Designing a minibinder for a winged helix-turn-helix domain

How can a helical binder cover a surface where greasy side chains lie among charged ones? Burying hydrophobic groups is generally favorable, but a charge taken out of water needs a partner. This site, on a winged helix-turn-helix domain-containing protein from Nitrospirota, poses that problem across strands and loops that mix methionine and leucine with arginine, lysine and glutamate.

Target sequence: MSSLPLSFKKHGVVERHQVEGNDPSDRSFSRAILVSRTPQGYSAQVMYEALTVEGQTFTTIGAAVHSVVDKLRELGFRRLRTRPNFKGQRYLAEKETWVDYPDN

Starting binder: SPIEEEREEKRNQLEFLYDVREEREENRRELIRYYRSGKHGMSRAEFEKRLAAIERMLRRVERQIEKVRRELRALQ

All structures and binding effects here are computed, and it would take experiments to confirm them. Each mutant is made from the best design so far, called the baseline, and compared with it. Target residues are labelled as such, and all others belong to the binder.

Mutant 1. On the first helix, D19 touches target V13 and forms a salt bridge with target R16, while R24 lies against target M47 and hydrogen-bonds to target T52 and the backbone of target E49. What does D19->N + R24->F do? Prediction: The mutant ranks far worse and is dropped. It cannot be placed reliably on the target, and neither substitution can be blamed individually.

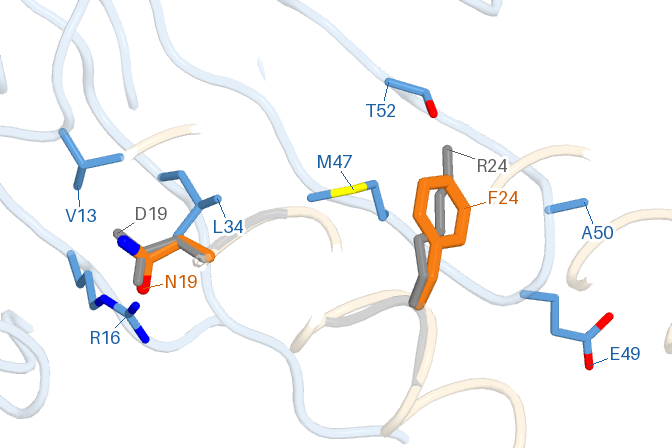
D19->N + R24->F laid onto the baseline pose near target R16, M47 and T52, with old side chains gray, new ones orange and target residues blue. Here and below, any dashes link polar atoms that lie close in one sampled model; some don't hold up in repeat predictions, and the text doesn't count them.

Mutant 2. Farther along that helix, Y34 rests against target R27. How does Y34->E fare? Prediction: It ranks better and becomes the baseline. The contacts do not explain why, since E34 sits near the similarly charged target E49 and E30 loses its salt bridge to target R31.

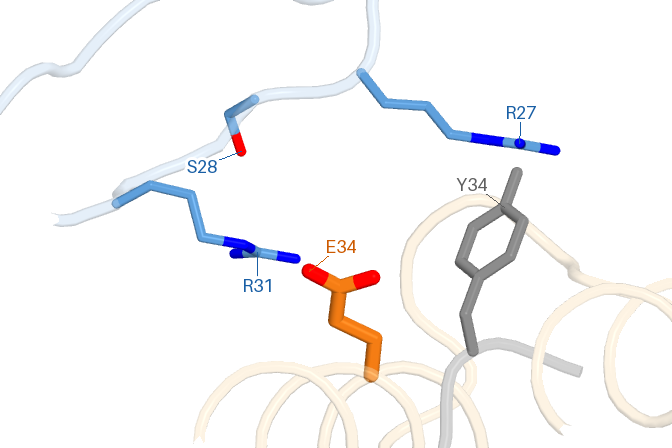
Y34->E beside target R27, S28 and R31.

Mutant 3. In this baseline, D19 touches target V13. What follows from D19->H? Prediction: Binding is essentially unchanged in the model, so D19 stays. Histidine keeps that contact and hydrogen-bonds to target R16, which also pairs with E23. Position 19 apparently does not require a negative charge.

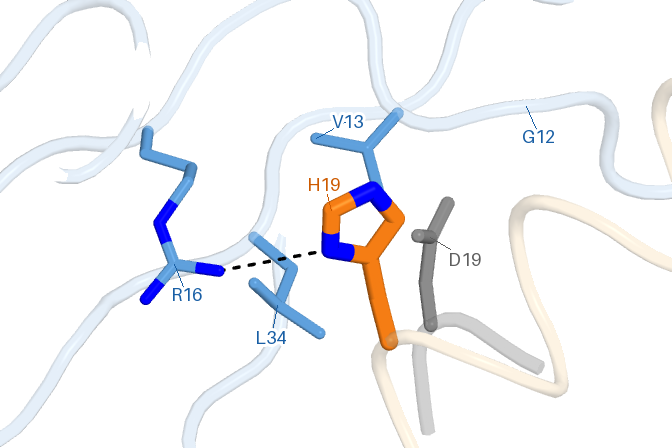
D19->H with target V13, R16 and L34.

Mutant 4. E23, on the first helix, lies against the nonpolar strand residues A32 and M47 of the target. What happens with E23->I? Prediction: This is expected to be a weaker binder, and E23 is kept. Isoleucine retains those neighbors and adds target L34, so extra hydrophobic contact does not seem sufficient to help here.

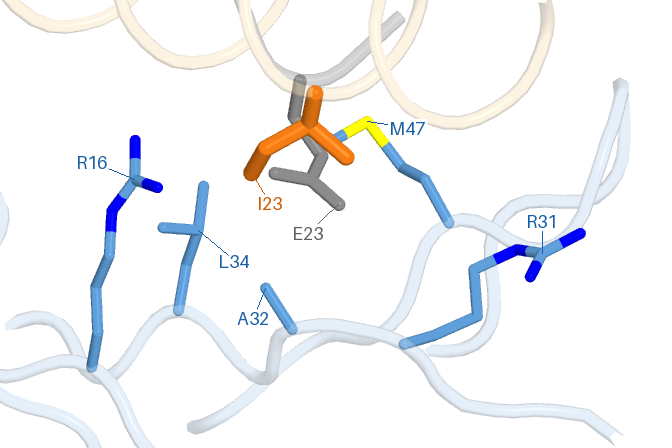
E23->I among target A32, L34 and M47.

Mutant 5. Early in the first helix, E9 touches target K9. How does the charge reversal E9->R rank? Prediction: Far worse, leaving the baseline as it is. No dependable pose emerges. Repulsion from the lysine in this particular arrangement is possible, but there are no contacts to confirm it.

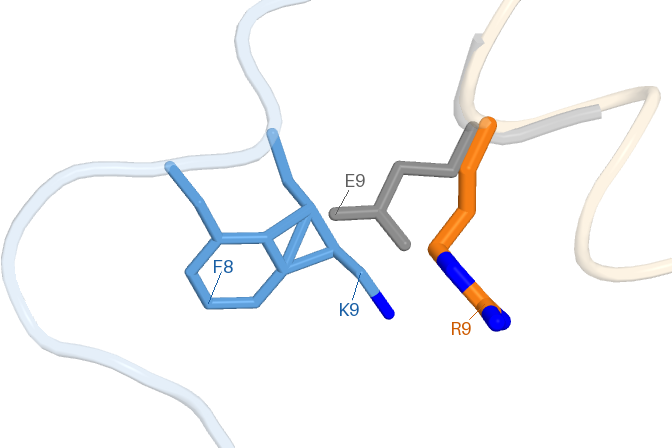
E9->R laid onto the baseline pose near target F8 and K9.

Mutant 6. R24 still touches target M47 and hydrogen-bonds to target T52 and the backbone of target E49. What does R24->F do alone? Prediction: The computed effect is positive, and F24 is carried forward. The ring settles against target M47 and A50, and the binder shifts, bringing N27, I54 and Q64 against target E49, A50 and F8, respectively. A better fit to this nonpolar patch probably outweighs the lost hydrogen bonds.

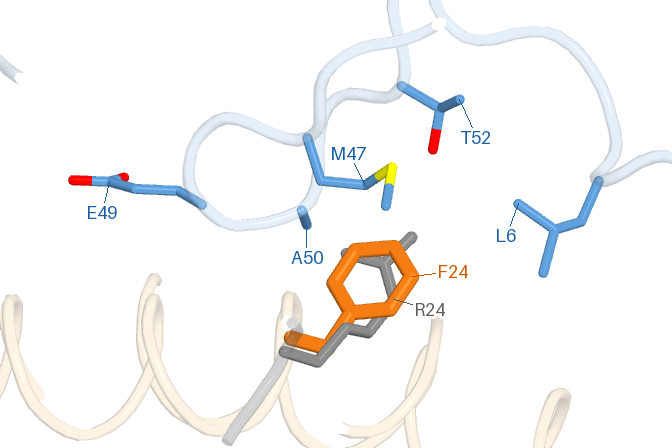
R24->F with target M47, E49, A50 and T52.

Mutant 7. D19 now touches target V13 and pairs with target R16, while E26, two turns along, has no lasting partner. What comes of D19->H + E26->Y? Prediction: A stronger binder is expected, and both substitutions join the baseline. H19 gives up the salt bridge and lies against target V13 and L34, while Y26 meets target R31. Aromatic rings often sit well against arginine, which may contribute, but Y26 is not tested alone.

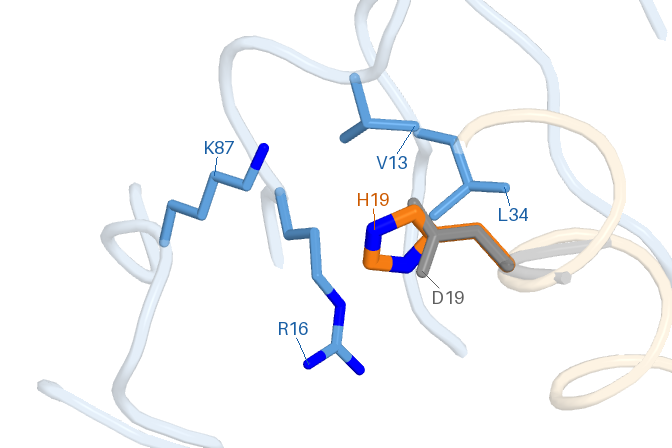
D19->H near target V13, R16 and L34.

Mutant 8. L31, on the first helix, only grazes target E49. What is the effect of L31->Y? Prediction: Modelled binding is reduced, so leucine remains. Tyrosine makes fuller contact with target E49, but H40 loses its hydrogen bond to target R27. The larger ring may disturb this end of the interface.

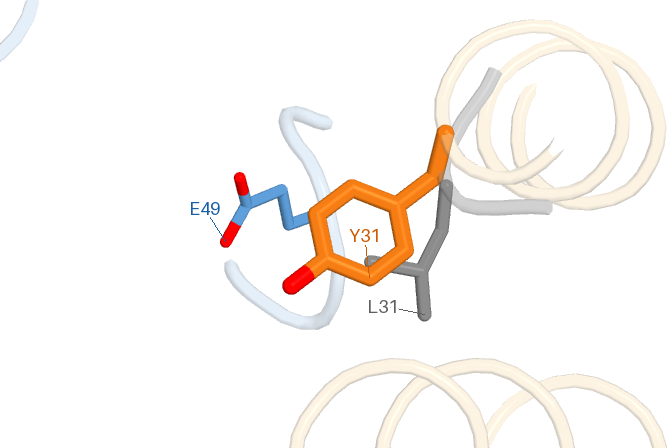
L31->Y beside target E49.

Mutant 9. E30 scarcely reaches target R31, and E34 now pairs with target R27 while staying near target E49. How does E30->D + E34->Y compare? Prediction: It ranks better and takes over as the baseline. The shorter D30 forms salt bridges with target R27 and R31, and the restored Y34 leans on target R27. The pair plausibly places the acid better while easing repulsion from target E49. Tyrosine's return suggests that a residue's value depends on its neighbors.

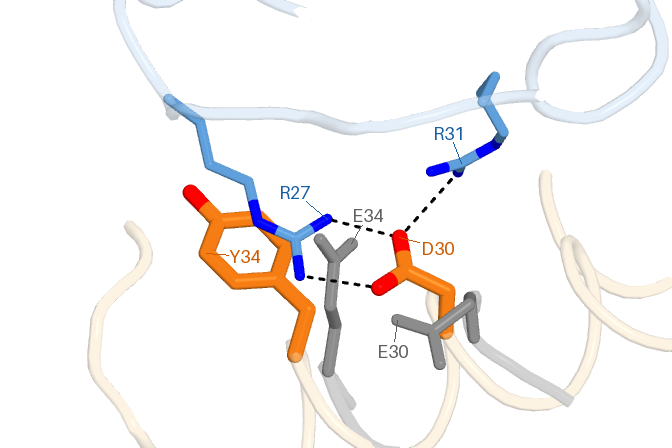
E30->D + E34->Y with target R27 and R31.

Mutant 10. E15, on the first helix, makes no persistent contact with the target. Does E15->D matter? Prediction: The ranking is about the same, and E15 stays. Aspartate hydrogen-bonds to the backbone of target V13 while Q64 leaves target L6, changes that may offset each other.

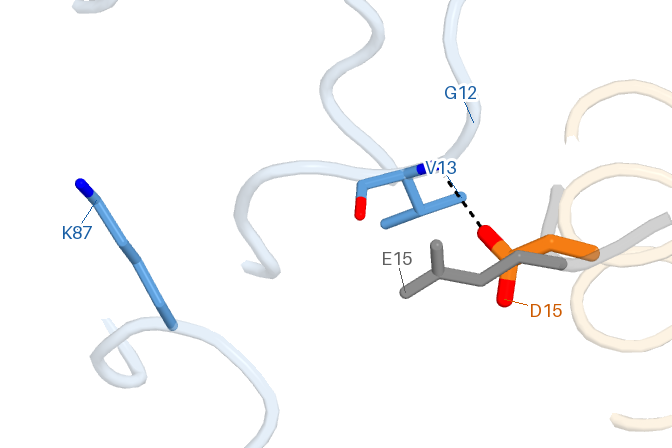
E15->D near target G12, V13 and K87.

Mutant 11. In the present baseline, E9 has no regular target partner. What does E9->R do here? Prediction: Computed binding is about unchanged, and the substitution is not kept. Arginine finds no partner either. The contrast with mutant 5 suggests that this position matters only when it lies against the target.

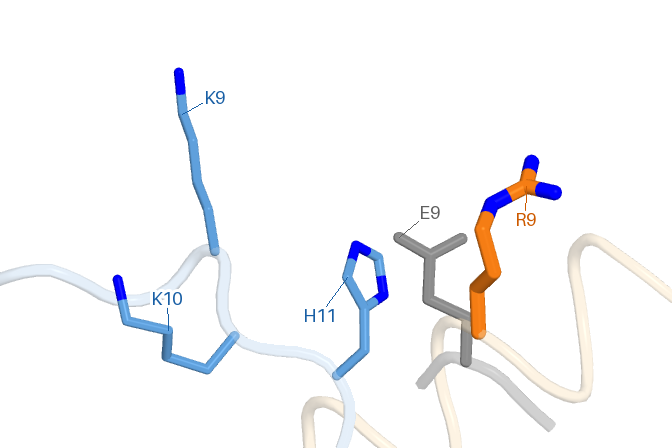
E9->R with target K9, K10 and H11.

Mutant 12. Y34 rests on target R27, and Q64, on the second helix, touches target L6. What about Y34->D + Q64->V? Prediction: The modelled effect is negative, and the baseline stands. V64 meets target F8, and D34 forms a salt bridge with target R27 while D30 loses its own to that residue. The acids may compete for the arginine, though valine could also be responsible.

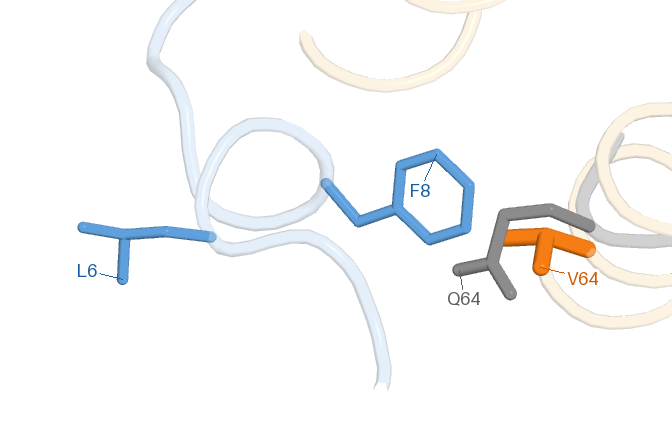
Q64->V beside target L6 and F8.

Mutant 13. E15 remains unengaged, whereas E23 now forms salt bridges with target R16 and R90 and touches target M47. Where does E15->L + E23->K land? Prediction: It is expected to be a much weaker binder and is discarded. L15 makes no lasting contact. K23 still touches target M47, but loses the salt bridges and puts a positive charge beside target R16. That reversal is the likelier cause, although it is not isolated.

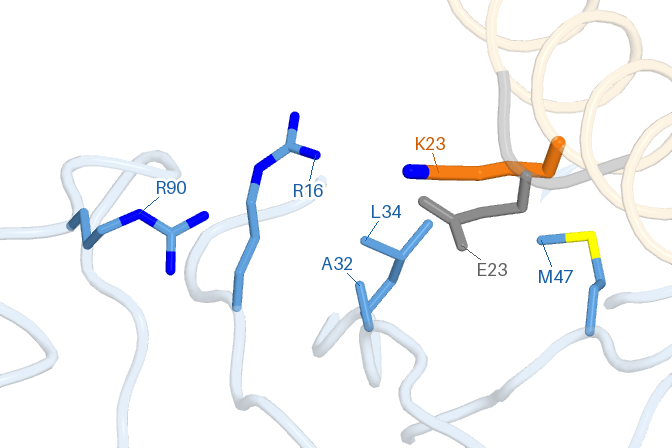
E23->K among target R16, M47 and R90.

Mutant 14. N12, on the first helix, touches the target's loop residue H11, while R69, on the second, has no stable target contact. What results from N12->G + R69->E? Prediction: The ranking hardly moves, and neither substitution is adopted. Binder G12 makes a backbone-to-backbone hydrogen bond with target G12, perhaps compensating for the missing side chain.

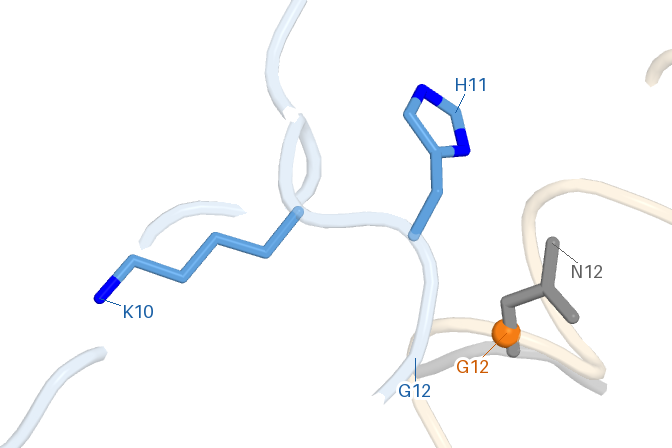
N12->G near target K10, H11 and G12.

Mutant 15. With E23 paired to target R16 and R90 and touching target M47, how does E23->I fare now? Prediction: It ranks about level with the baseline, which keeps E23. Isoleucine contacts target A32, L34 and M47, while E22 takes up a salt bridge with target R16. This replacement pairing may explain why the penalty of mutant 4 does not recur.

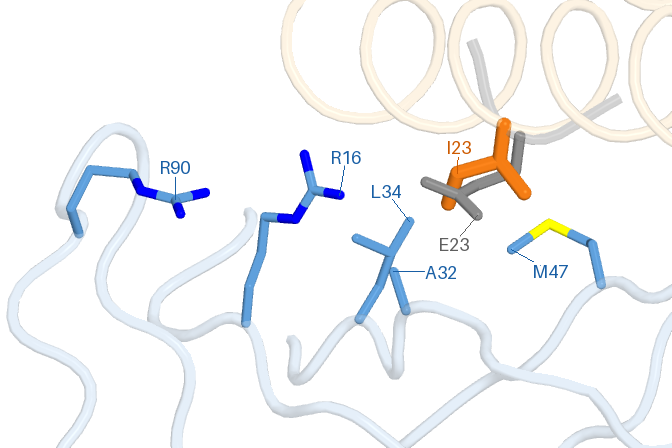
E23->I with target R16, A32, L34 and M47.

Mutant 16. I54, on the second helix, sits against the target's loop residues E49 and A50. What does I54->A do? Prediction: Modelled binding is greatly reduced, and I54 is retained. The mutant has no trustworthy pose, but alanine is probably too small to support the binder against this loop.

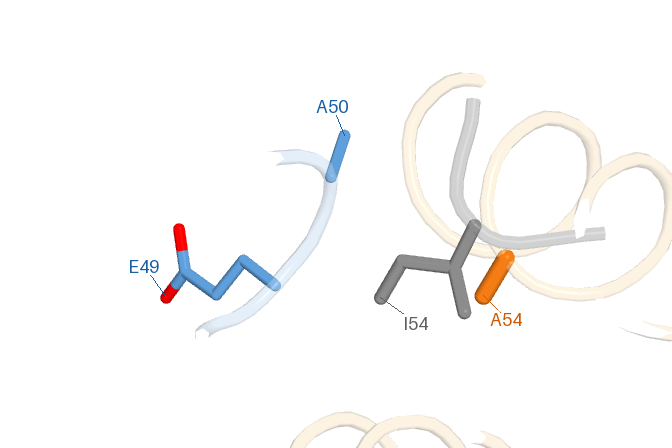
I54->A beside target E49 and A50.

The best design is mutant 9, which ranks far better than the start and has a confidently predicted interface. It carries D19->H + R24->F + E26->Y + E30->D.

Final binder: SPIEEEREEKRNQLEFLYHVREEFEYNRRDLIRYYRSGKHGMSRAEFEKRLAAIERMLRRVERQIEKVRRELRALQ

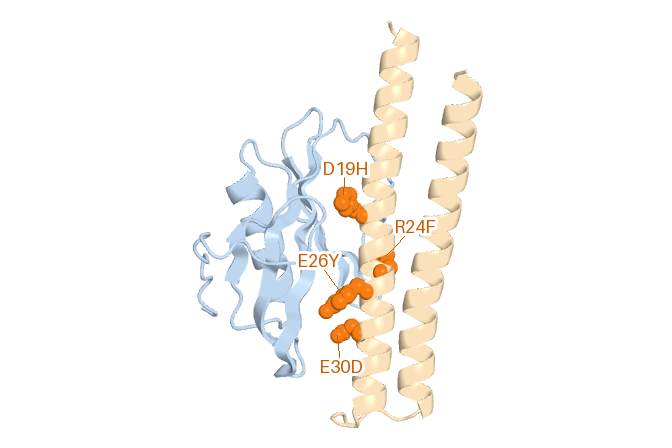
The final complex, with the target pale blue, the binder pale orange and side chains that differ from the start as orange spheres.

What does this target want from a binder? The predictions favor substantial hydrophobic side chains around target M47 and A50, supplied by V20, F24, I54 and M57. Beside them, the amide of N27 hydrogen-bonds to target R31 and the backbone of target M47 and E49, while F16 covers target P5, K10 and Q45. Of these binder positions, only 24 and 54 are probed by substitution.

Around this center, the predictions favor acids and rings facing the target's arginines: E23 for target R16 and R90, D30 for target R27 and R31, and Y26 and Y34 alongside. Histidine is accommodated at 19, and isoleucine at 23 only in some surroundings. The predictions argue against shrinking I54 or putting tyrosine at 31 and, less directly, against a positive charge at 23 or an acid at 34 once D30 is present.